Student: How does the starting design sit on its target, a substrate binding domain-containing protein from Gammaproteobacteria?

Target: MVSFHIATMKRITCASPDYILEHGNPITPEQLSTHNCLLYRLAGRFFDQWEYSNHAETYKIKVESNRVSNDTDIVKRWAVTGKGIAYRSLIDIHSELNNGQLVQLLPNYQSPAVELHLICPSRKQVSPAVIAFRELLKNKLSEILSEAN

Starting minibinder, 92 residues: DLLARMFNELRQVGPEGLIDAAKAVLEILLEVVEELEEEFGFDAELEIVEDEDDDDDESEFRVRFYVHSKKNAKKLNRNSYTFRIRMSRRRR

Predicted starting complex, target first:
Amino acid sequence: MVSFHIATMKRITCASPDYILEHGNPITPEQLSTHNCLLYRLAGRFFDQWEYSNHAETYKIKVESNRVSNDTDIVKRWAVTGKGIAYRSLIDIHSELNNGQLVQLLPNYQSPAVELHLICPSRKQVSPAVIAFRELLKNKLSEILSEAN
Amino acid sequence: DLLARMFNELRQVGPEGLIDAAKAVLEILLEVVEELEEEFGFDAELEIVEDEDDDDDESEFRVRFYVHSKKNAKKLNRNSYTFRIRMSRRRR
């Protein structure tokens, strides 16, 4: 088996422009504690520990919420309609960032990286179909990730 | 609806902290498969694979190509190529 790196992805702290106008723009991760943070929930677990880092420090912030759902699309819709701050993967929200429905917050703080790998059989010649799949997937992801820069 | 069924599987077996990323990657994979089927004349099947390791920061998709020739439709090609797409958080 051969592993190919396809992309490195990050999560983005985001909110709608209307939310920011009404509630302010947090400048540090600690300030998230004064905001409504939108949460995904599964099997009684809340993903309420948001992680950040900068040059010298790592932050793990327990956020508070008045809106929790077991449907990640509903959580995104709440963010777009100005109900709070969300912590979303760039690949999921790139369209909303590009069209201004969502704005990135805390841009000087990094989230943990998410690595995407393609694992191929190593004993066989990689077929033209697998090569085309790998290249097309990599190209589409590269376009999305470079647009968010 | 294939998309809806696969999303339900992601919610049940995927890593809880990566579900939005997994959903977005799945959508892109379906686009890629659709383009390749149109251009190269092969079928692909996506399968969600639960990681047996106790690492909750991983999600894995298995993609199986069923190769057939557009010019030789009489020969059902049972050959398949299986590869996996792994998505994981870096803890450092």

Tutor: Every structure and binding change here is a computational prediction rather than an observation. The binder's third strand pairs with the target's backbone from A113 to I119. Its second helix lays hydrophobic side chains against target I91, F133, L136 and L137, while binder D20 and K23 form salt bridges with target R88 and D73. Each round alters the best design so far, the template.

Student: Suppose round one swaps in E16→P. Would that be an upgrade for binding?

Tutor: Yes, a predicted upgrade, and it becomes the template. The loop glutamate lies against target L42, R45 and F47, forming a salt bridge with R45. Proline gives up that bridge and nestles against Y40, R45 and F46. Its ring may suit these aromatic neighbours and stiffen the loop.

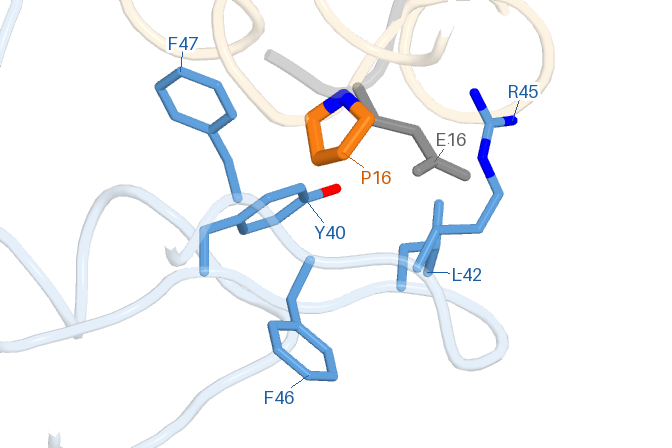
E16→P near target Y40, R45 and F46, with the old side chain gray, the new one orange and target residues blue. In every panel, a dashed line is a polar contact in that particular model; the text goes by what most predictions agree on, which may be fewer bonds.

Student: Does the variant with E31→Q, T82→V and R84→S show enhanced affinity over the template?

Tutor: Yes, predicted affinity is enhanced, and all three carry forward. Helix position 31 loses its salt bridge to target K140. In the strand, valine, like threonine, only grazes target P121, while serine keeps the backbone hydrogen bond to I119 without arginine's side-chain contact. Binder V33 and F42 gain contact with target F133, and binder I85 with L137. Snugger hydrophobic packing may help, but no single substitution can take credit.

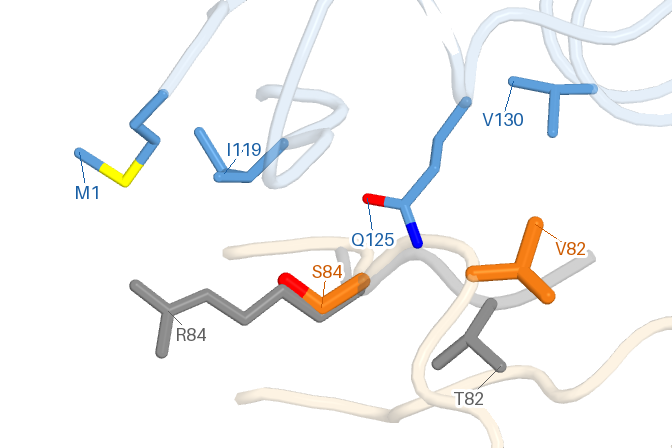
R84→S and T82→V near target I119, Q125 and V130.

Student: Does F65→Y improve binding to the target?

Tutor: No, it's roughly neutral in the prediction, so the template stays. The second strand's phenylalanine touches target F133, whereas tyrosine finds no lasting contact, suggesting this interaction contributes little.

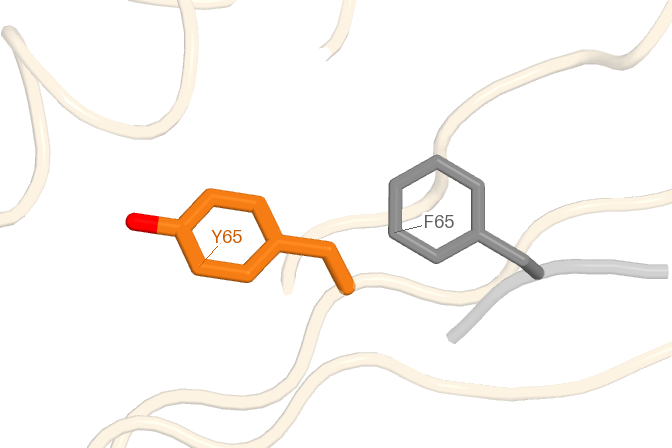
F65→Y, with the old binder overlaid on the new pose and no target residue near enough to draw.

Student: Do A21→S, F83→V and I85→F together weaken the interaction?

Tutor: Yes, they are predicted to weaken it, and are dropped. Serine adds a hydrogen bond to target S89, and F85 keeps isoleucine's partners. But V83 retains only target L118, losing V130 and F133, and binder P16 loses its contacts too. The smaller valine may leave a hydrophobic gap, though its effect isn't isolated.

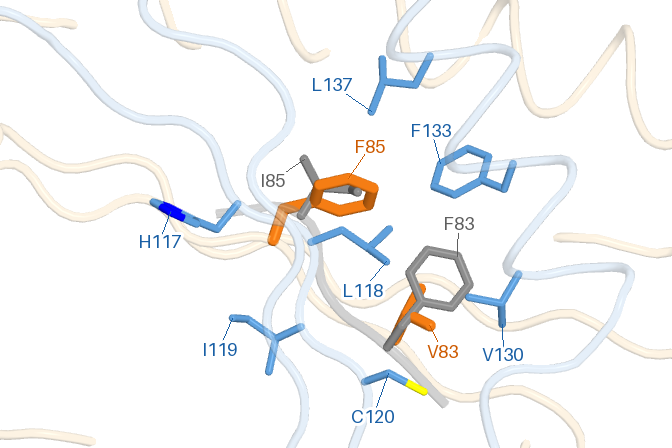
I85→F and F83→V among target L118, V130, F133 and L137.

Student: Does the E58→I variant retain, exceed or fall short of the template's binding?

Tutor: It exceeds it in the model and becomes the template. The glutamate, in the second strand, forms a salt bridge with target R11; isoleucine has no persistent target partner, and binder F42 loses touch with target F133. The contacts don't explain this gain.

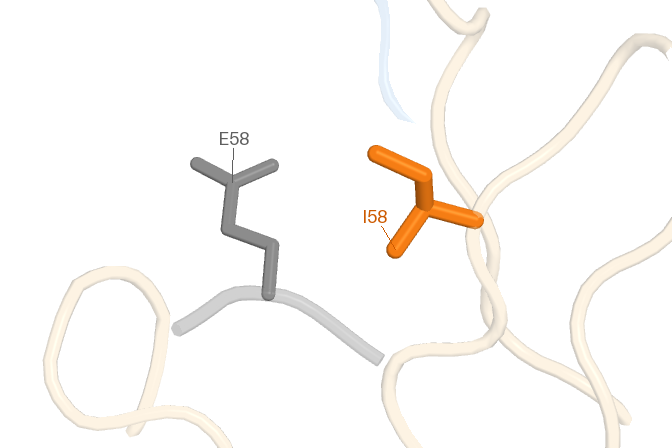
E58→I, with the old binder overlaid on the new pose and no target residue close enough to show.

Student: Should I expect G17→A to boost binding?

Tutor: No, expect a decline, so glycine stays. Both residues make a backbone hydrogen bond to target R11. With alanine, however, binder L18 loses contact with that arginine, and binder G14 loses its hydrogen bond to target R45. Despite new contacts at binder P16, the loop may need a shape that glycine adopts more easily.

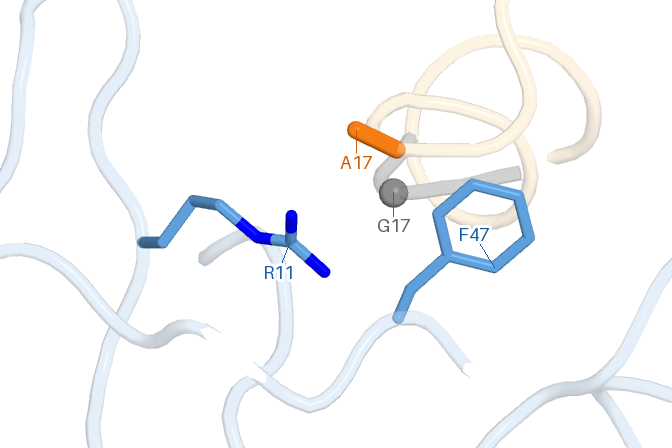
G17→A beside target R11 and F47.

Student: Would swapping in V13→T, L36→H and R89→G be an upgrade?

Tutor: No, a large predicted downgrade, and none is kept. Positions 13 and 89 have little target contact before or after. Helix residue L36 rests against target A132, F133 and L136, while histidine reaches only L136. Binder R11 and G14 also lose hydrogen bonds. A polar ring plausibly suits that hydrophobic patch poorly, but any of the three could contribute.

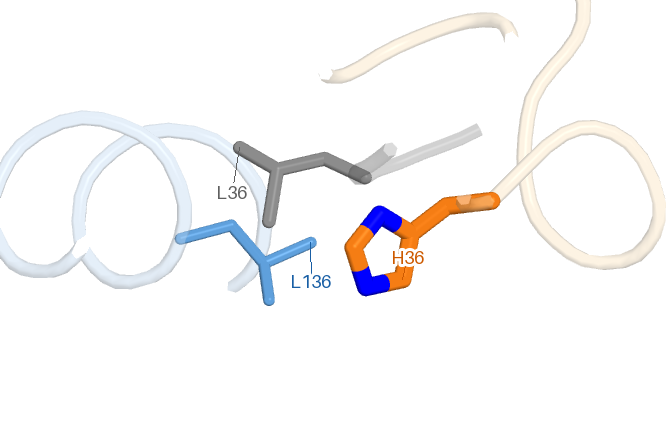
L36→H beside target L136, with the old binder overlaid on the new pose.

Student: Does the R90→S variant show enhanced affinity?

Tutor: No, computed affinity is diminished, and arginine stays. Near the third strand's end, it only brushes target A113, whereas serine forms a backbone hydrogen bond there and touches E115. Those gains don't explain the decline, though binder G14 and P16 losing hold of target R45 may matter.

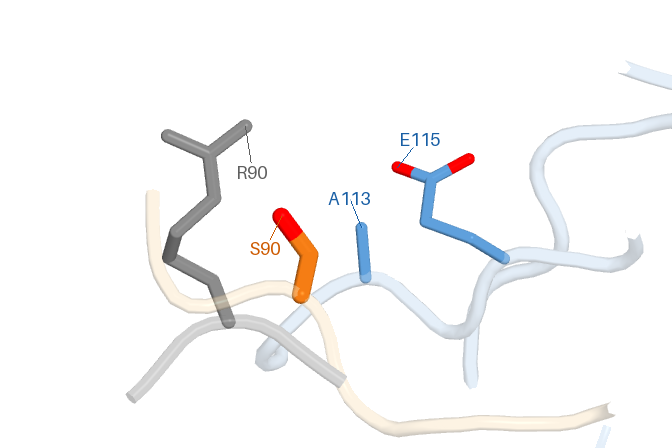
R90→S next to target A113 and E115.

Student: Do A21→T, E35→D and M87→G improve binding?

Tutor: No, they make predicted binding worse and are set aside. Threonine goes beyond alanine's light contacts, touching target M9 and hydrogen bonding to S89. Aspartate keeps the salt bridge to target K140 but loses L136. Glycine gives up methionine's packing against target M9, V114 and L116. That lost hydrophobic bulk is a plausible cause, though it isn't tested alone.

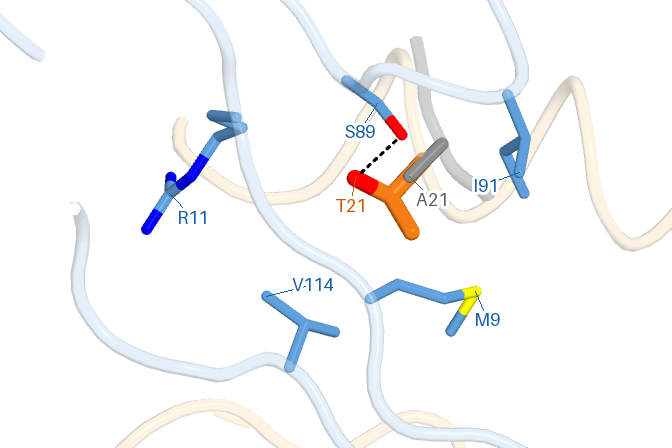
A21→T near target M9, S89 and I91.

Student: Does R92→N weaken the interaction?

Tutor: No, the modelled interaction is essentially unaffected, and the template stands. The binder's last residue goes from skimming target T58 to skimming E51 and K60, so it seems peripheral either way.

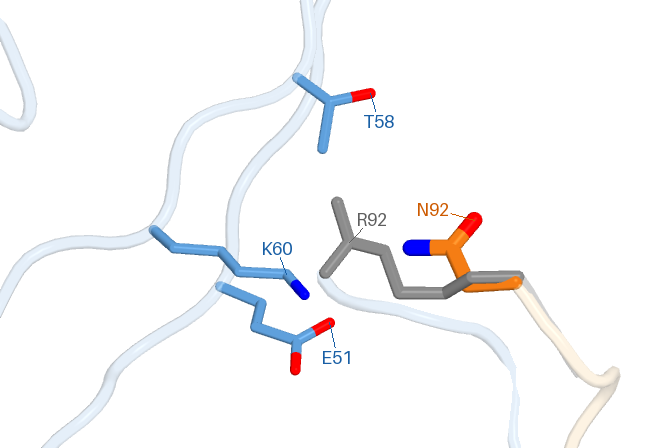
R92→N near target E51, T58 and K60.

Student: Does V32→Y retain, exceed or fall short of the template's binding?

Tutor: It falls far short in the prediction, so valine stays. This helix residue fits among target F133, L136, L137 and K140, while tyrosine keeps only F133 and L136. Distant hydrogen bonds from binder R11 and G14 also vanish. The bulky ring probably doesn't fit and shifts the binder.

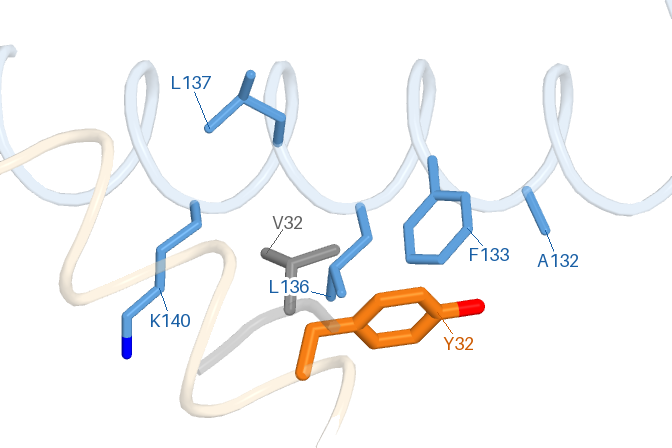
V32→Y among target F133, L136, L137 and K140.

Student: Should I expect R90→W to boost binding?

Tutor: No, expect a decline, and the template is unchanged. Like arginine, tryptophan hardly engages target A113, and it only grazes E115. Binder D20 loses some contact with target S89. Both a small and a large replacement now fare worse, without a clear explanation in the local contacts.

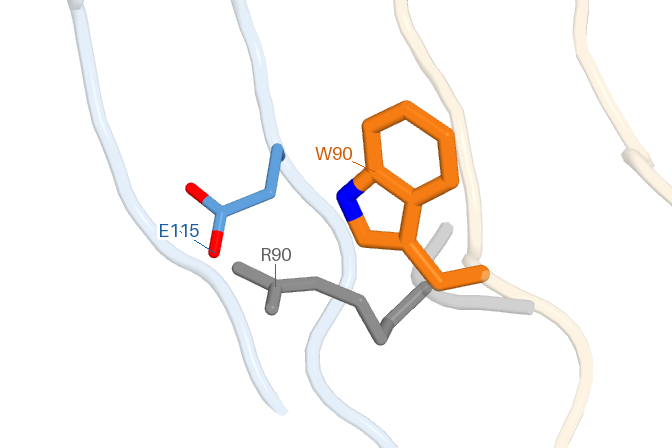
R90→W beside target E115.

Student: Suppose R62→H, Y81→E and S88→K go in together. Is that an upgrade?

Tutor: No, a predicted downgrade, so none carries forward. Histidine loses arginine's faint contact with target I119, and lysine preserves the backbone hydrogen bond to E115. Loop position 81 trades tyrosine's packing against target P121 for a hydrogen bond to S127. That may be a poor exchange, but the effects can't be separated.

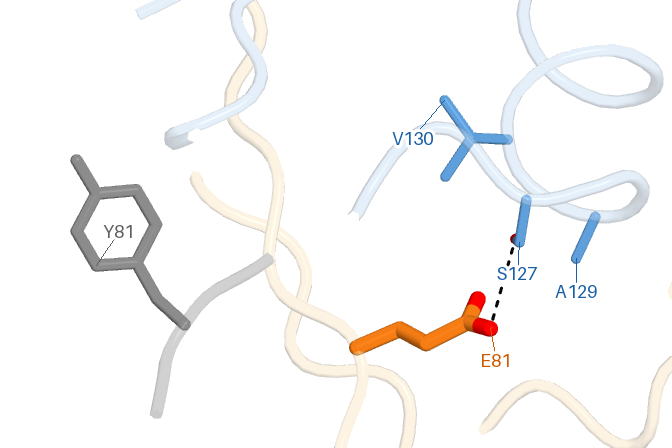
Y81→E near target S127, A129 and V130, with the old binder overlaid on the new pose.

Student: Does the binder's R11→Q variant show enhanced affinity?

Tutor: No, predicted affinity is diminished, and arginine stays. From the first helix, it leans on target L42 and hydrogen bonds to the backbone of N70. Glutamine only brushes that region, and binder G14 loses its bond to target R45. Arginine's reach and hydrogen-bond donors probably matter here.

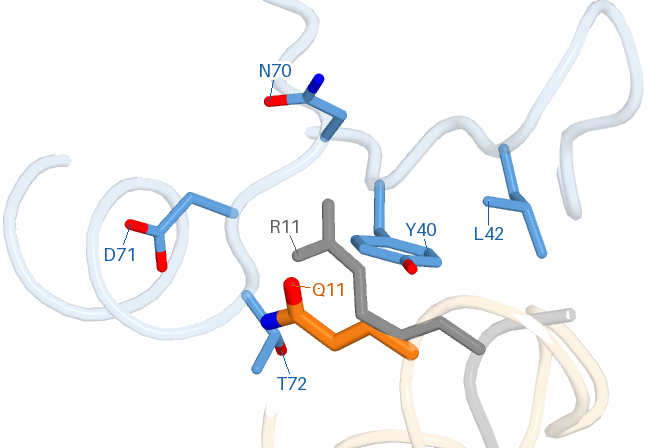
Binder R11→Q near target L42, N70 and D71.

Student: Do the binder substitutions R11→Y, F83→N and M87→I improve binding?

Tutor: No, they make predicted binding much worse and are discarded. Tyrosine loses the hydrogen bond to target N70. Asparagine replaces phenylalanine's packing against target L118, V130 and F133 with glancing contacts, and isoleucine keeps L116 but loses M9 and V114. Weakening several anchors at once probably explains the size of the drop.

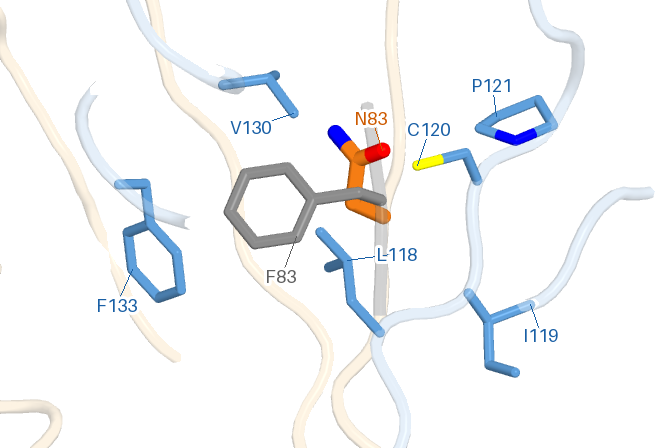
F83→N among target L118, V130 and F133.

Student: Which design comes out best overall?

Tutor: The one carrying E16→P, E31→Q, E58→I, T82→V and R84→S. It is predicted to bind far better than the start, with a confidently modelled interface.

Final design: DLLARMFNELRQVGPPGLIDAAKAVLEILLQVVEELEEEFGFDAELEIVEDEDDDDDISEFRVRFYVHSKKNAKKLNRNSYVFSIRMSRRRR

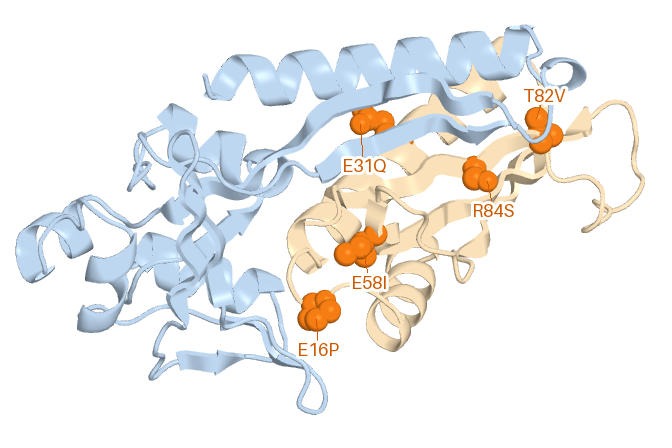
The final complex, with the target pale blue, the binder pale orange and side chains that differ from the start as orange spheres.

Student: So what does this target want from a binder?

Tutor: The predictions favor a strand pairing with target E115, H117 and I119, beside a hydrophobic face covering L116, L118, F133, L136 and L137. On the binder, that means compact valine at 32 and substantial nonpolar side chains at L36, F83, I85 and M87, although those four are only changed in combinations.

They also favor proline at binder position 16 against the target's aromatics, glycine at 17, and arginine at 11 reaching target N70. Arginine at 90 and isoleucine at 58 are preferred for unclear reasons, while 65 and 92 tolerate the substitutions tried. Binder D20 and K23 supply salt bridges, but are never varied.

Avoid a bulky ring at 32, and be wary of small or polar replacements in the hydrophobic face. Don't judge by salt bridges alone, since each predicted improvement here gives one up.